# Redesigning a minibinder against a Paenibacillus DUF6985 protein

The target is a DUF6985 domain-containing protein from Paenibacillus.

Target sequence: MIDSTWYSQLVLEDYAYDVTEEVTFEGEYSLHIKNQQLSIHVEFIQSVANEEEIEHLTAPSIVQQQLWEHYIEHCESIQEPVLQAIFNHYQHIEEQYRQAWQIDPQDPATIEERDQSIPYIQNVNQIADYITLQGFLIGDSPSGDTYYLNFHCTWDTEHGLGVKMVNHQPVHVSSFYTAYDID

Starting minibinder: SPEFILEFLEKISIETALRILRYLIRAIIAAFNDDDDDDDDEDELFRWLVRMYYRLRRYYFWRKRRR

The predicted pose of the binder on its target:
Amino acid sequence: MIDSTWYSQLVLEDYAYDVTEEVTFEGEYSLHIKNQQLSIHVEFIQSVANEEEIEHLTAPSIVQQQLWEHYIEHCESIQEPVLQAIFNHYQHIEEQYRQAWQIDPQDPATIEERDQSIPYIQNVNQIADYITLQGFLIGDSPSGDTYYLNFHCTWDTEHGLGVKMVNHQPVHVSSFYTAYDID
Amino acid sequence: SPEFILEFLEKISIETALRILRYLIRAIIAAFNDDDDDDDDEDELFRWLVRMYYRLRRYYFWRKRRR
């Protein structure tokens, strides 16, 4: 259950409003999930029609808060289908990442590093060792059911991994760009 | 198309992506004066580019501070 003071601690970022027509409430949340304590970055993005409306914004919308709080309350059960979706995605992309990995035939350590970062894995339980939840992002979509999860992943530390969530189900997995292409 | 741009950006470093996005934004601004009939479509693509640039820029600096 979220303490109401946590929302008041969020930072409202509006420095690019003139060109983006959006603002962001952002902060950090300490999430406990499956015996782990994670610090995740949280962003609530809102489209704002005019600058005068910004002065009245004190917190994310009620719809955004409800979606976020449901995720926090149920994150362990929500994580199960998320891990499955990531595993299915990984099965489709692992060979491409392995082929692109820079190997020096004269340096066996580069091969070992690839195999540690882009493992061949057999089941969904193994994928959790190679990813870490880092972010939760939500826009102001009309349906009020869409948010995005960002993960660190060992096979692409530059671009990470993003999961689009609709009604608490994963619907698309790609890079972290998924979470920053909020419509 | 935004989808094509995203596929391209995924193949380069974030730092390079930020430089390309900033260049595209500046090039569109420089060309804006002579186009009178496509303002709505150019405005929509332009706003998308600017949103992507600032969102990606925020992530890049957040990632650097997290170390």
């Amino acid at each position: 259950m979220i303490d109401s003071t946590w929302y008041s601690q969020l930072v409202l970022e509006d420095y690019a409003y003139d060109v983006t027509e959006e603002v962001t409430f952002e902060g950090e949340y300490s999430l406990h999930i499956k015996n782990q304590q994670l610090s995740i970055h949280v962003e609530f993005i809102q489209s704002v029609a005019n600058e005068e409306e910004i002065e009245h914004l004190t917190a994310p919308s009620i719809v955004q808060q409800q979606l976020w709080e449901h995720y926090i309350e149920h994150c362990e059960s929500i994580q199960e289908p998320v891990l499955q979706a990531i595993f299915n995605h990984y099965q489709h992309i692992e060979e491409q990442y392995r082929q692109a990995w820079q190997i020096d035939p004269q340096d066996p350590a580069t091969i070992e590093e690839r195999d540690q970062s882009i493992p061949y894995i057999q089941n969904v339980n193994q994928i959790a060792d190679y990813i870490t939840l880092q972010g939760f992002l939500i826009g102001d979509s009309p349906s009020g059911d869409t948010y995005y999860l960002n993960f660190h992943c060992t096979w692409d530390t530059e671009h990470g991994l993003g999961v689009k969530m609709v009604n608490h189900q994963p619907v698309h997995v790609s890079s972290f760009y998924t979470a920053y292409d909020i419509d | 198309s935004p989808e094509f741009i995203l596929e391209f950006l995924e193949k380069i470093s974030i730092e390079t992506a930020l430089r390309i996005l900033r260049y595209l934004i500046r090039a569109i601004i420089a060309a804006f004066n002579d186009d009178d009939d496509d303002d709505d479509d150019e405005d929509e693509l332009f706003r998308w580019l600017v949103r992507m640039y600032y969102r990606l820029r925020r992530y890049y600096f957040w990632r650097k501070r997290r170390r």

All structures and outcomes here are predicted by a model, and none has been measured.

## Variant 1

Q: Binder L6 rests against the target's Y177 and D181, and Y54 against its Y15 and A16. R55 forms a salt bridge with target E22 and a hydrogen bond to the Y180 backbone. What follows from L to V at position 6, Y to M at 54 and R to N at 55?

A: The variant is expected to be a weaker binder. M54 keeps its neighbours, but V6 and N55 lose steady contact, probably because they are too short.

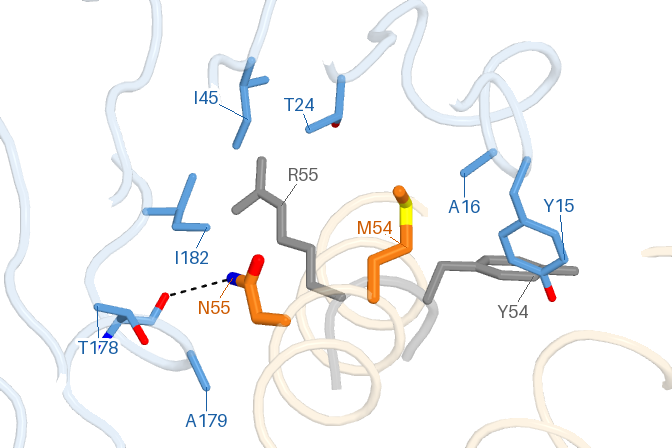
Binder replacements at 54 and 55 near target Y15, A16 and I182, with old side chains gray, new ones orange and target residues blue. Throughout, dashed lines are the polar contacts of just the one model drawn; only those that persist from model to model count as bonds in the text.

## Variant 2

Q: Binder R51 pairs with target E22 and hydrogen-bonds to the T20 backbone, while L56 touches target F176 and Y177. What about R to P at position 51 and L to V at 56?

A: The pair is expected to reduce affinity sharply, and no reliable complex emerges. Proline removes the charge and tends to break helices, making it the likelier cause.

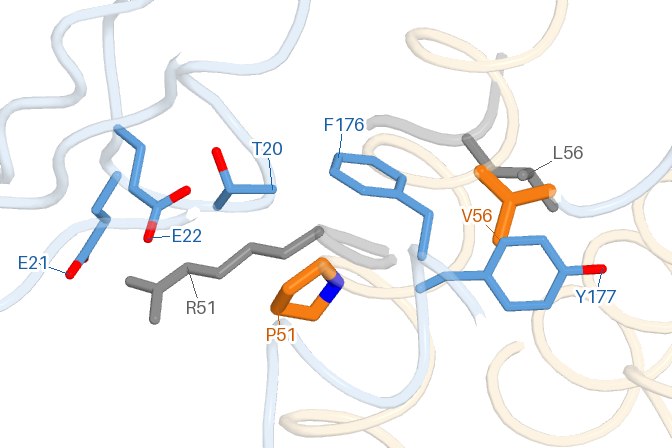
R to P at 51 and L to V at 56, with target T20, E22, F176 and Y177.

## Variant 3

Q: Binder L9 leans on target Y177. I14 touches target E158 and F176, and its backbone hydrogen-bonds to E158. How do L to Q at position 9 and I to V at 14 fare?

A: A much weaker binder is expected, with no dependable placement. Both replacements take away hydrophobic surface, which the target's aromatic rings may need.

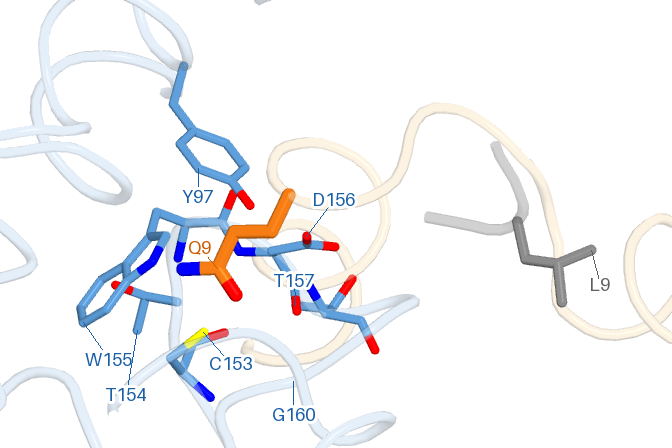
L to Q at 9, overlaid on the earlier pose, with target W155, D156 and T157.

## Variant 4

Q: Binder E10 hydrogen-bonds to target S175 and, through its backbone, to H159. V50 lies against target V19 and T20. What comes of E to N at position 10 and V to S at 50?

A: This is expected to enhance affinity, and it becomes the running best. N10 keeps both bonds and touches target F176, while S50 stays against V19. Shedding a negative charge may help on this acidic target, though neither replacement is tested alone.

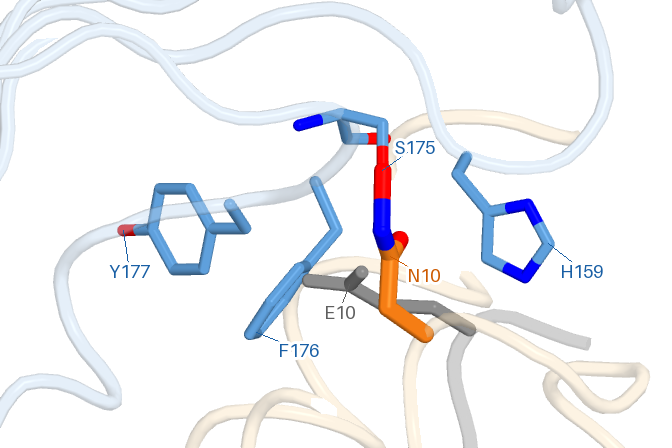
E to N at 10, with target H159, S175, F176 and Y177.

## Variant 5

Q: Binder N10 bonds to target H159 and S175, while R67 has no lasting partner. What happens with N to G at position 10 and R to Q at 67?

A: The variant is expected to be a far weaker binder, and its position is uncertain. Glycine has no side chain to offer target S175 and may also loosen the binder's first helix.

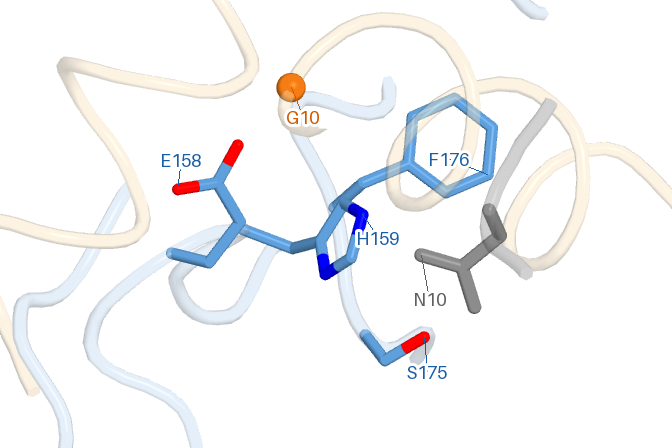
N to G at 10, overlaid on the earlier pose, with target H159, S175 and F176.

## Variant 6

Q: Binder R47 pairs with target E21 and bonds to the backbone of D18 and V19. Binder R22 and I29 make no stable target contact. What about R to A at position 22, I to R at 29 and R to V at 47?

A: A stronger binder is expected, and all three are carried forward. A22 stays clear of the target, R29 grazes its D18 and V19, and V47 brushes its V19 and T20. Elsewhere, binder W48 and M52 regain contact with target D181. The salt bridge to E21 appears dispensable, but the contacts do not clearly explain the gain.

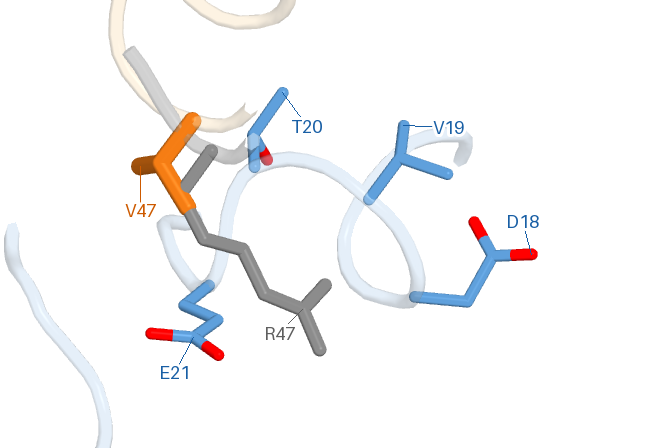
R to V at 47, with target D18, V19, T20 and E21.

## Variant 7

Q: Binder V47 lightly touches target V19 and T20, and Y54 covers those along with Y15 and A16. What follows from V to E at position 47 and Y to F at 54?

A: These are expected to reduce affinity. F54 keeps the same neighbours, whereas E47 finds no steady partner. Repulsion from target D18 and E21 is plausible, although the missing hydroxyl at 54 could also matter.

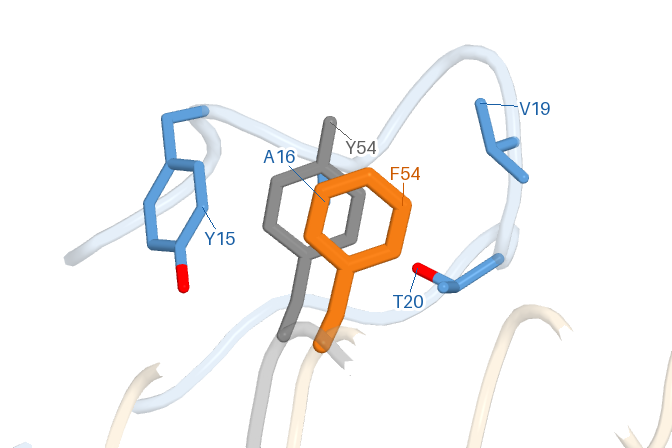
Y to F at 54, with target Y15, A16, V19 and T20.

## Variant 8

Q: Binder L6 meets target Y177 and D181, and Y54 spans target Y15, A16, V19 and T20. W62 hydrogen-bonds to target E28 and lies against H41 and Q134. How do L to I at position 6, Y to I at 54 and W to F at 62 fare?

A: Together they are expected to reduce affinity greatly. I6 holds its contacts, but I54 loses target V19 and T20, and F62 retains only H41. Smaller side chains probably cover less surface, and phenylalanine lacks tryptophan's hydrogen-bond donor.

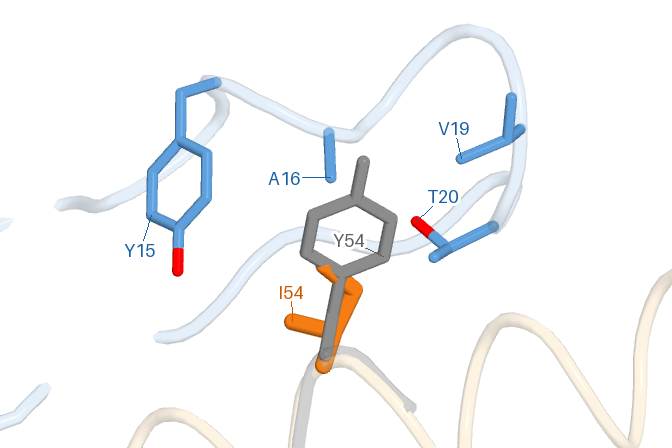
Y to I at 54, with target Y15, A16, V19 and T20.

## Variant 9

Q: Binder R51 engages target T20 and E22, while R66 skims target S39. What comes of R to I at position 51 and R to E at 66?

A: A much weaker binder is expected. I51 still touches target T20 but forms neither the hydrogen bond nor the salt bridge, and E66 has no steady partner. Both remove positive charge facing an acidic surface, a likely cost even without a helix-breaking proline.

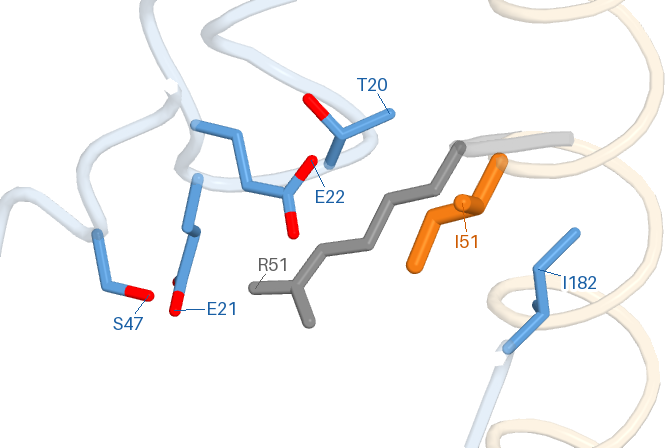
R to I at 51, with target T20, E21 and E22.

## Variant 10

Q: Binder I14 sits against target E158 and F176, and R66 just reaches target S39. What happens with I to R at position 14 and R to L at 66?

A: Affinity is expected to be greatly reduced. R14 gains a salt bridge with target E158 and a bond to the T157 backbone but leaves F176, while L66 grazes E28. The new polar contacts may not repay the lost hydrophobic fit.

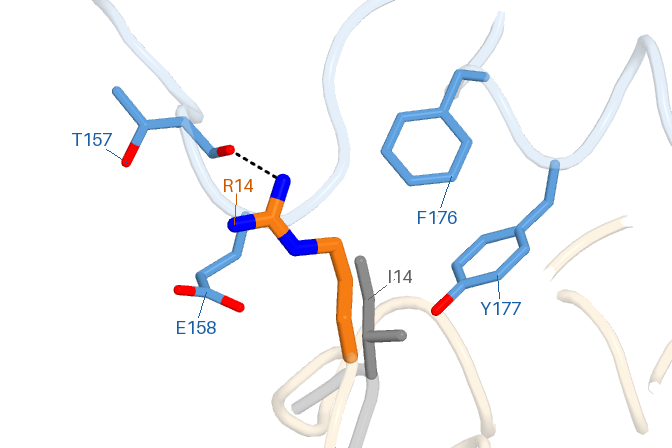
I to R at 14, with target T157, E158 and F176.

## Variant 11

Q: Binder L56 touches target F176 and Y177, and W62 contacts target E28, H41 and Q134. What about L to V at position 56 and W to F at 62?

A: This variant is expected to be a weaker binder. V56 touches only target F176. F62 stays against H41 and Q134 but cannot hydrogen-bond to E28, which may account for the decline.

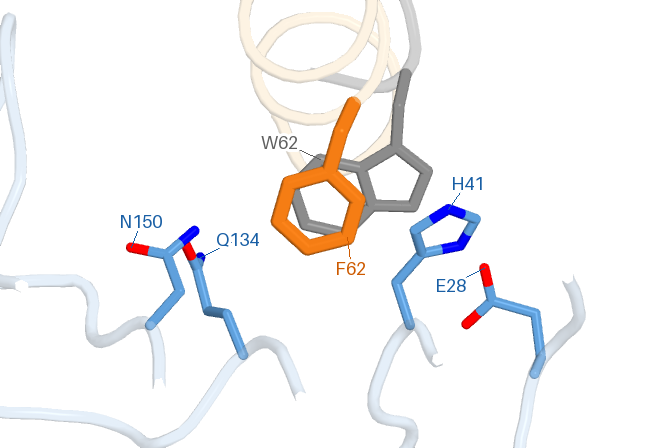
W to F at 62, with target E28, H41 and Q134.

## Variant 12

Q: Binder N10 bonds to target H159 and S175 and touches Y177, while L56 meets target F176 and Y177. What follows from N to Q at position 10 and L to V at 56?

A: The pair is expected to enhance affinity and joins the running best. Q10 loses the backbone bond to target H159 but keeps the S175 bond and lies against S175 and Y177. V56 touches both target rings. Glutamine's longer neutral side chain may fit better, and valine's tolerance here suggests that its earlier companions caused those losses.

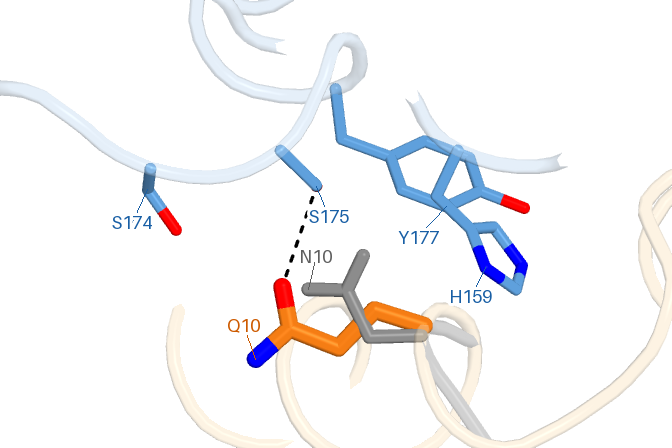
N to Q at 10, with target H159, S175 and Y177.

## Variant 13

Q: Binder L6 and M52 both meet target D181, and also Y177 and Y180 respectively. W62 bonds to target E28. How do L to I at position 6, M to N at 52 and W to F at 62 fare?

A: A far weaker binder is expected, without a trustworthy binding position. Short, polar asparagine may cover target Y180 poorly, compounding the loss of tryptophan's donor.

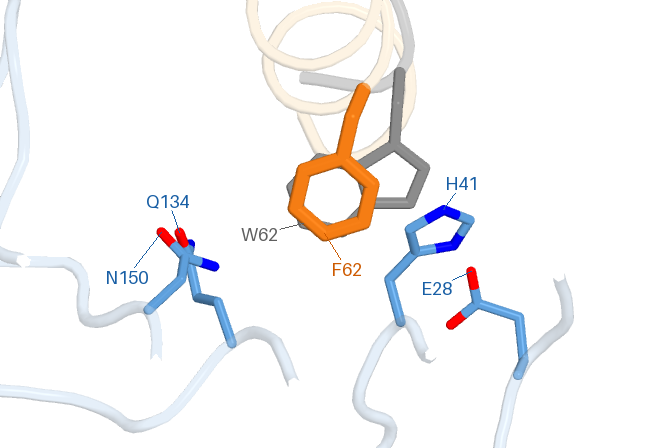
W to F at 62, with target E28, H41, Q134 and N150.

## Variant 14

Q: Binder L6 touches target Y177 and D181. R55 pairs with target E22 and bonds to the backbone of Y180 and I182, while R57 bonds to target Y15. What comes of L to Q at position 6, R to Q at 55 and R to I at 57?

A: They are expected to reduce affinity steeply, and the binder docks differently. Q6 moves to target H159, S175 and F176, Q55 bonds to the A179 and Y180 backbone, and I57 rests on Y15. Losing the E22 salt bridge may help unseat the original arrangement.

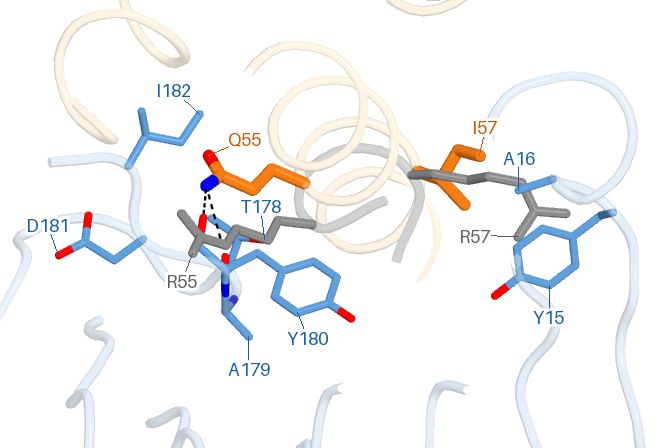
R to Q at 55 and R to I at 57, with the old binder overlaid on the new pose, near target Y15, A179 and Y180.

## Variant 15

Q: Binder I14 contacts target E158 and F176, and R57 hydrogen-bonds to target Y15. What happens with I to Y at position 14 and R to N at 57?

A: The result is expected to be a much weaker binder. Y14 adds contacts with target H159 and Y177, while N57 only brushes Y15. The extra contacts do not explain the drop, but the ring may be too bulky, or the lost arginine costly.

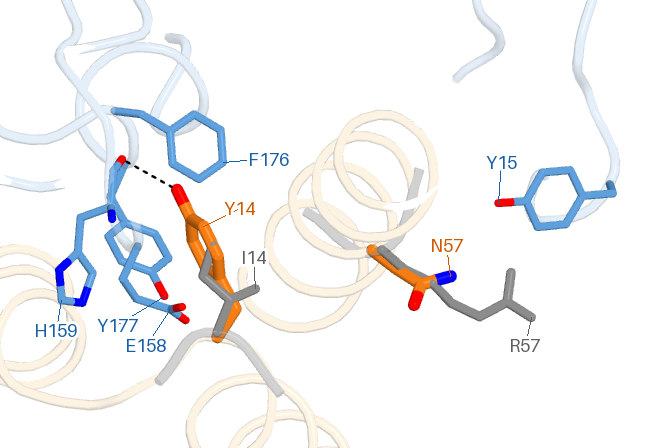
I to Y at 14 and R to N at 57, with target Y15, E158, H159 and F176.

## Variant 16

Q: Binder M52 lies against target Y180 and D181. R58 bonds to target T24, touches E26 and pairs with E43. What about M to E at position 52 and R to V at 58?

A: A large reduction in affinity is expected, and the model cannot place the binder reliably. Glutamate would probably repel target D181, and valine cannot pair with E43.

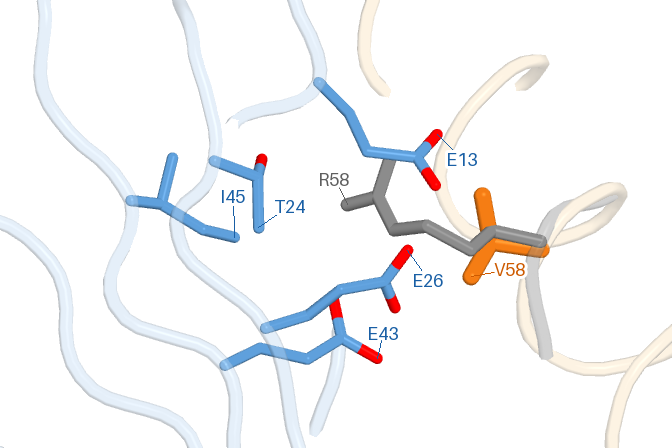
R to V at 58, overlaid on the earlier pose, with target T24, E26 and E43.

## Variant 17

Q: Binder R51 and R55 both pair with target E22 and hydrogen-bond to the target's backbone. What follows from R to M at position 51 and R to I at 55?

A: The variant is expected to be a far weaker binder, with no convincing complex. Hydrophobic side chains cannot supply those bonds and would likely leave target E22 without a countercharge.

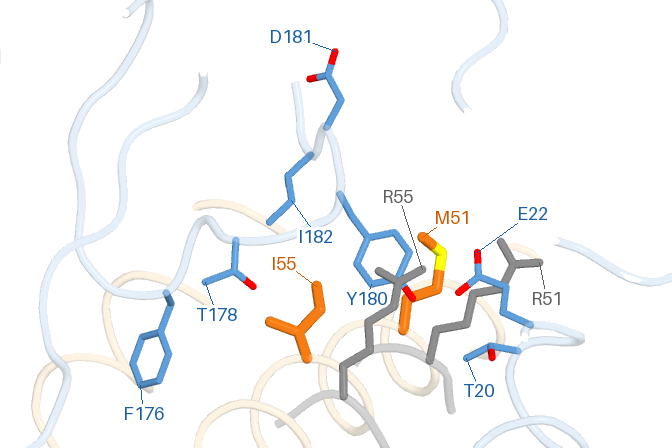
R to M at 51 and R to I at 55, with target T20, E22, Y180 and I182.

## Variant 18

Q: Binder A17 grazes target Y177, and F46 rests against target V19. How do A to N at position 17 and F to Y at 46 fare?

A: These are expected to reduce affinity substantially. N17 gains a hydrogen bond to target Y177, while Y46 only skims V19. The contacts say little about so large a drop, though added polarity may disturb the binder's own packing.

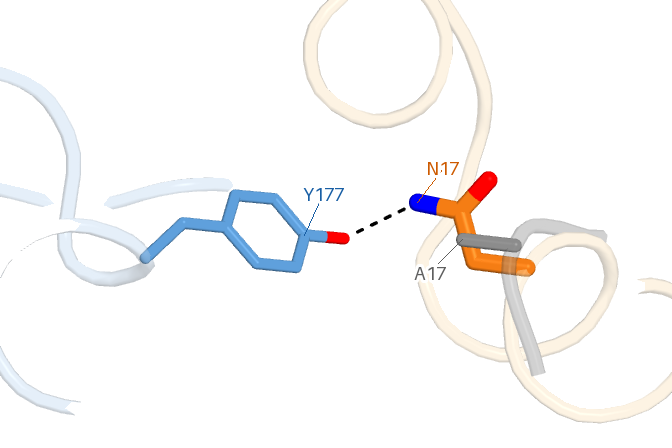
A to N at 17, with target Y177.

## What this target wants

Variant 12 is the overall best and is expected to be a far stronger binder than the start. It carries E to Q at position 10, R to A at 22, I to R at 29, R to V at 47, V to S at 50 and L to V at 56.

Final sequence: SPEFILEFLQKISIETALRILAYLIRAIRAAFNDDDDDDDDEDELFVWLSRMYYRVRRYYFWRKRRR

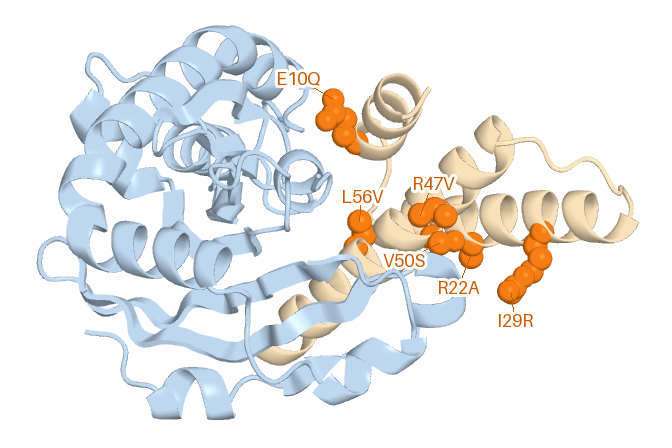
The final complex, with the target pale blue, the binder pale orange and side chains that differ from the start as orange spheres.

The predictions favor arginines along the binder's third helix: R51 and R55 for target E22 and nearby backbone, R58 for E43, and R57 for Y15. Binder R63 and R66 also pair with target E158 and E28, whereas position 47 can do without arginine.

They also favor hydrophobic side chains against the target's F176, Y177 and Y180, supplied by binder L6, L9, I14, M52, V56 and Y59. Position 10 suits a neutral amide that bonds to target S175. Binder Y54 provides a broad ring over target Y15, A16 and V19, and W62 combines a ring against H41 with a donor for E28.

The predictions disfavor acidic residues at binder positions 47, 52 and 66, proline at 51, glycine at 10, and removal of the central arginines. Every variant that replaces binder L6, I14, Y54 or W62 also fares worse. Since replacements always come in groups, these preferences remain inferences, and a new hydrogen bond or salt bridge does not by itself ensure better predicted affinity.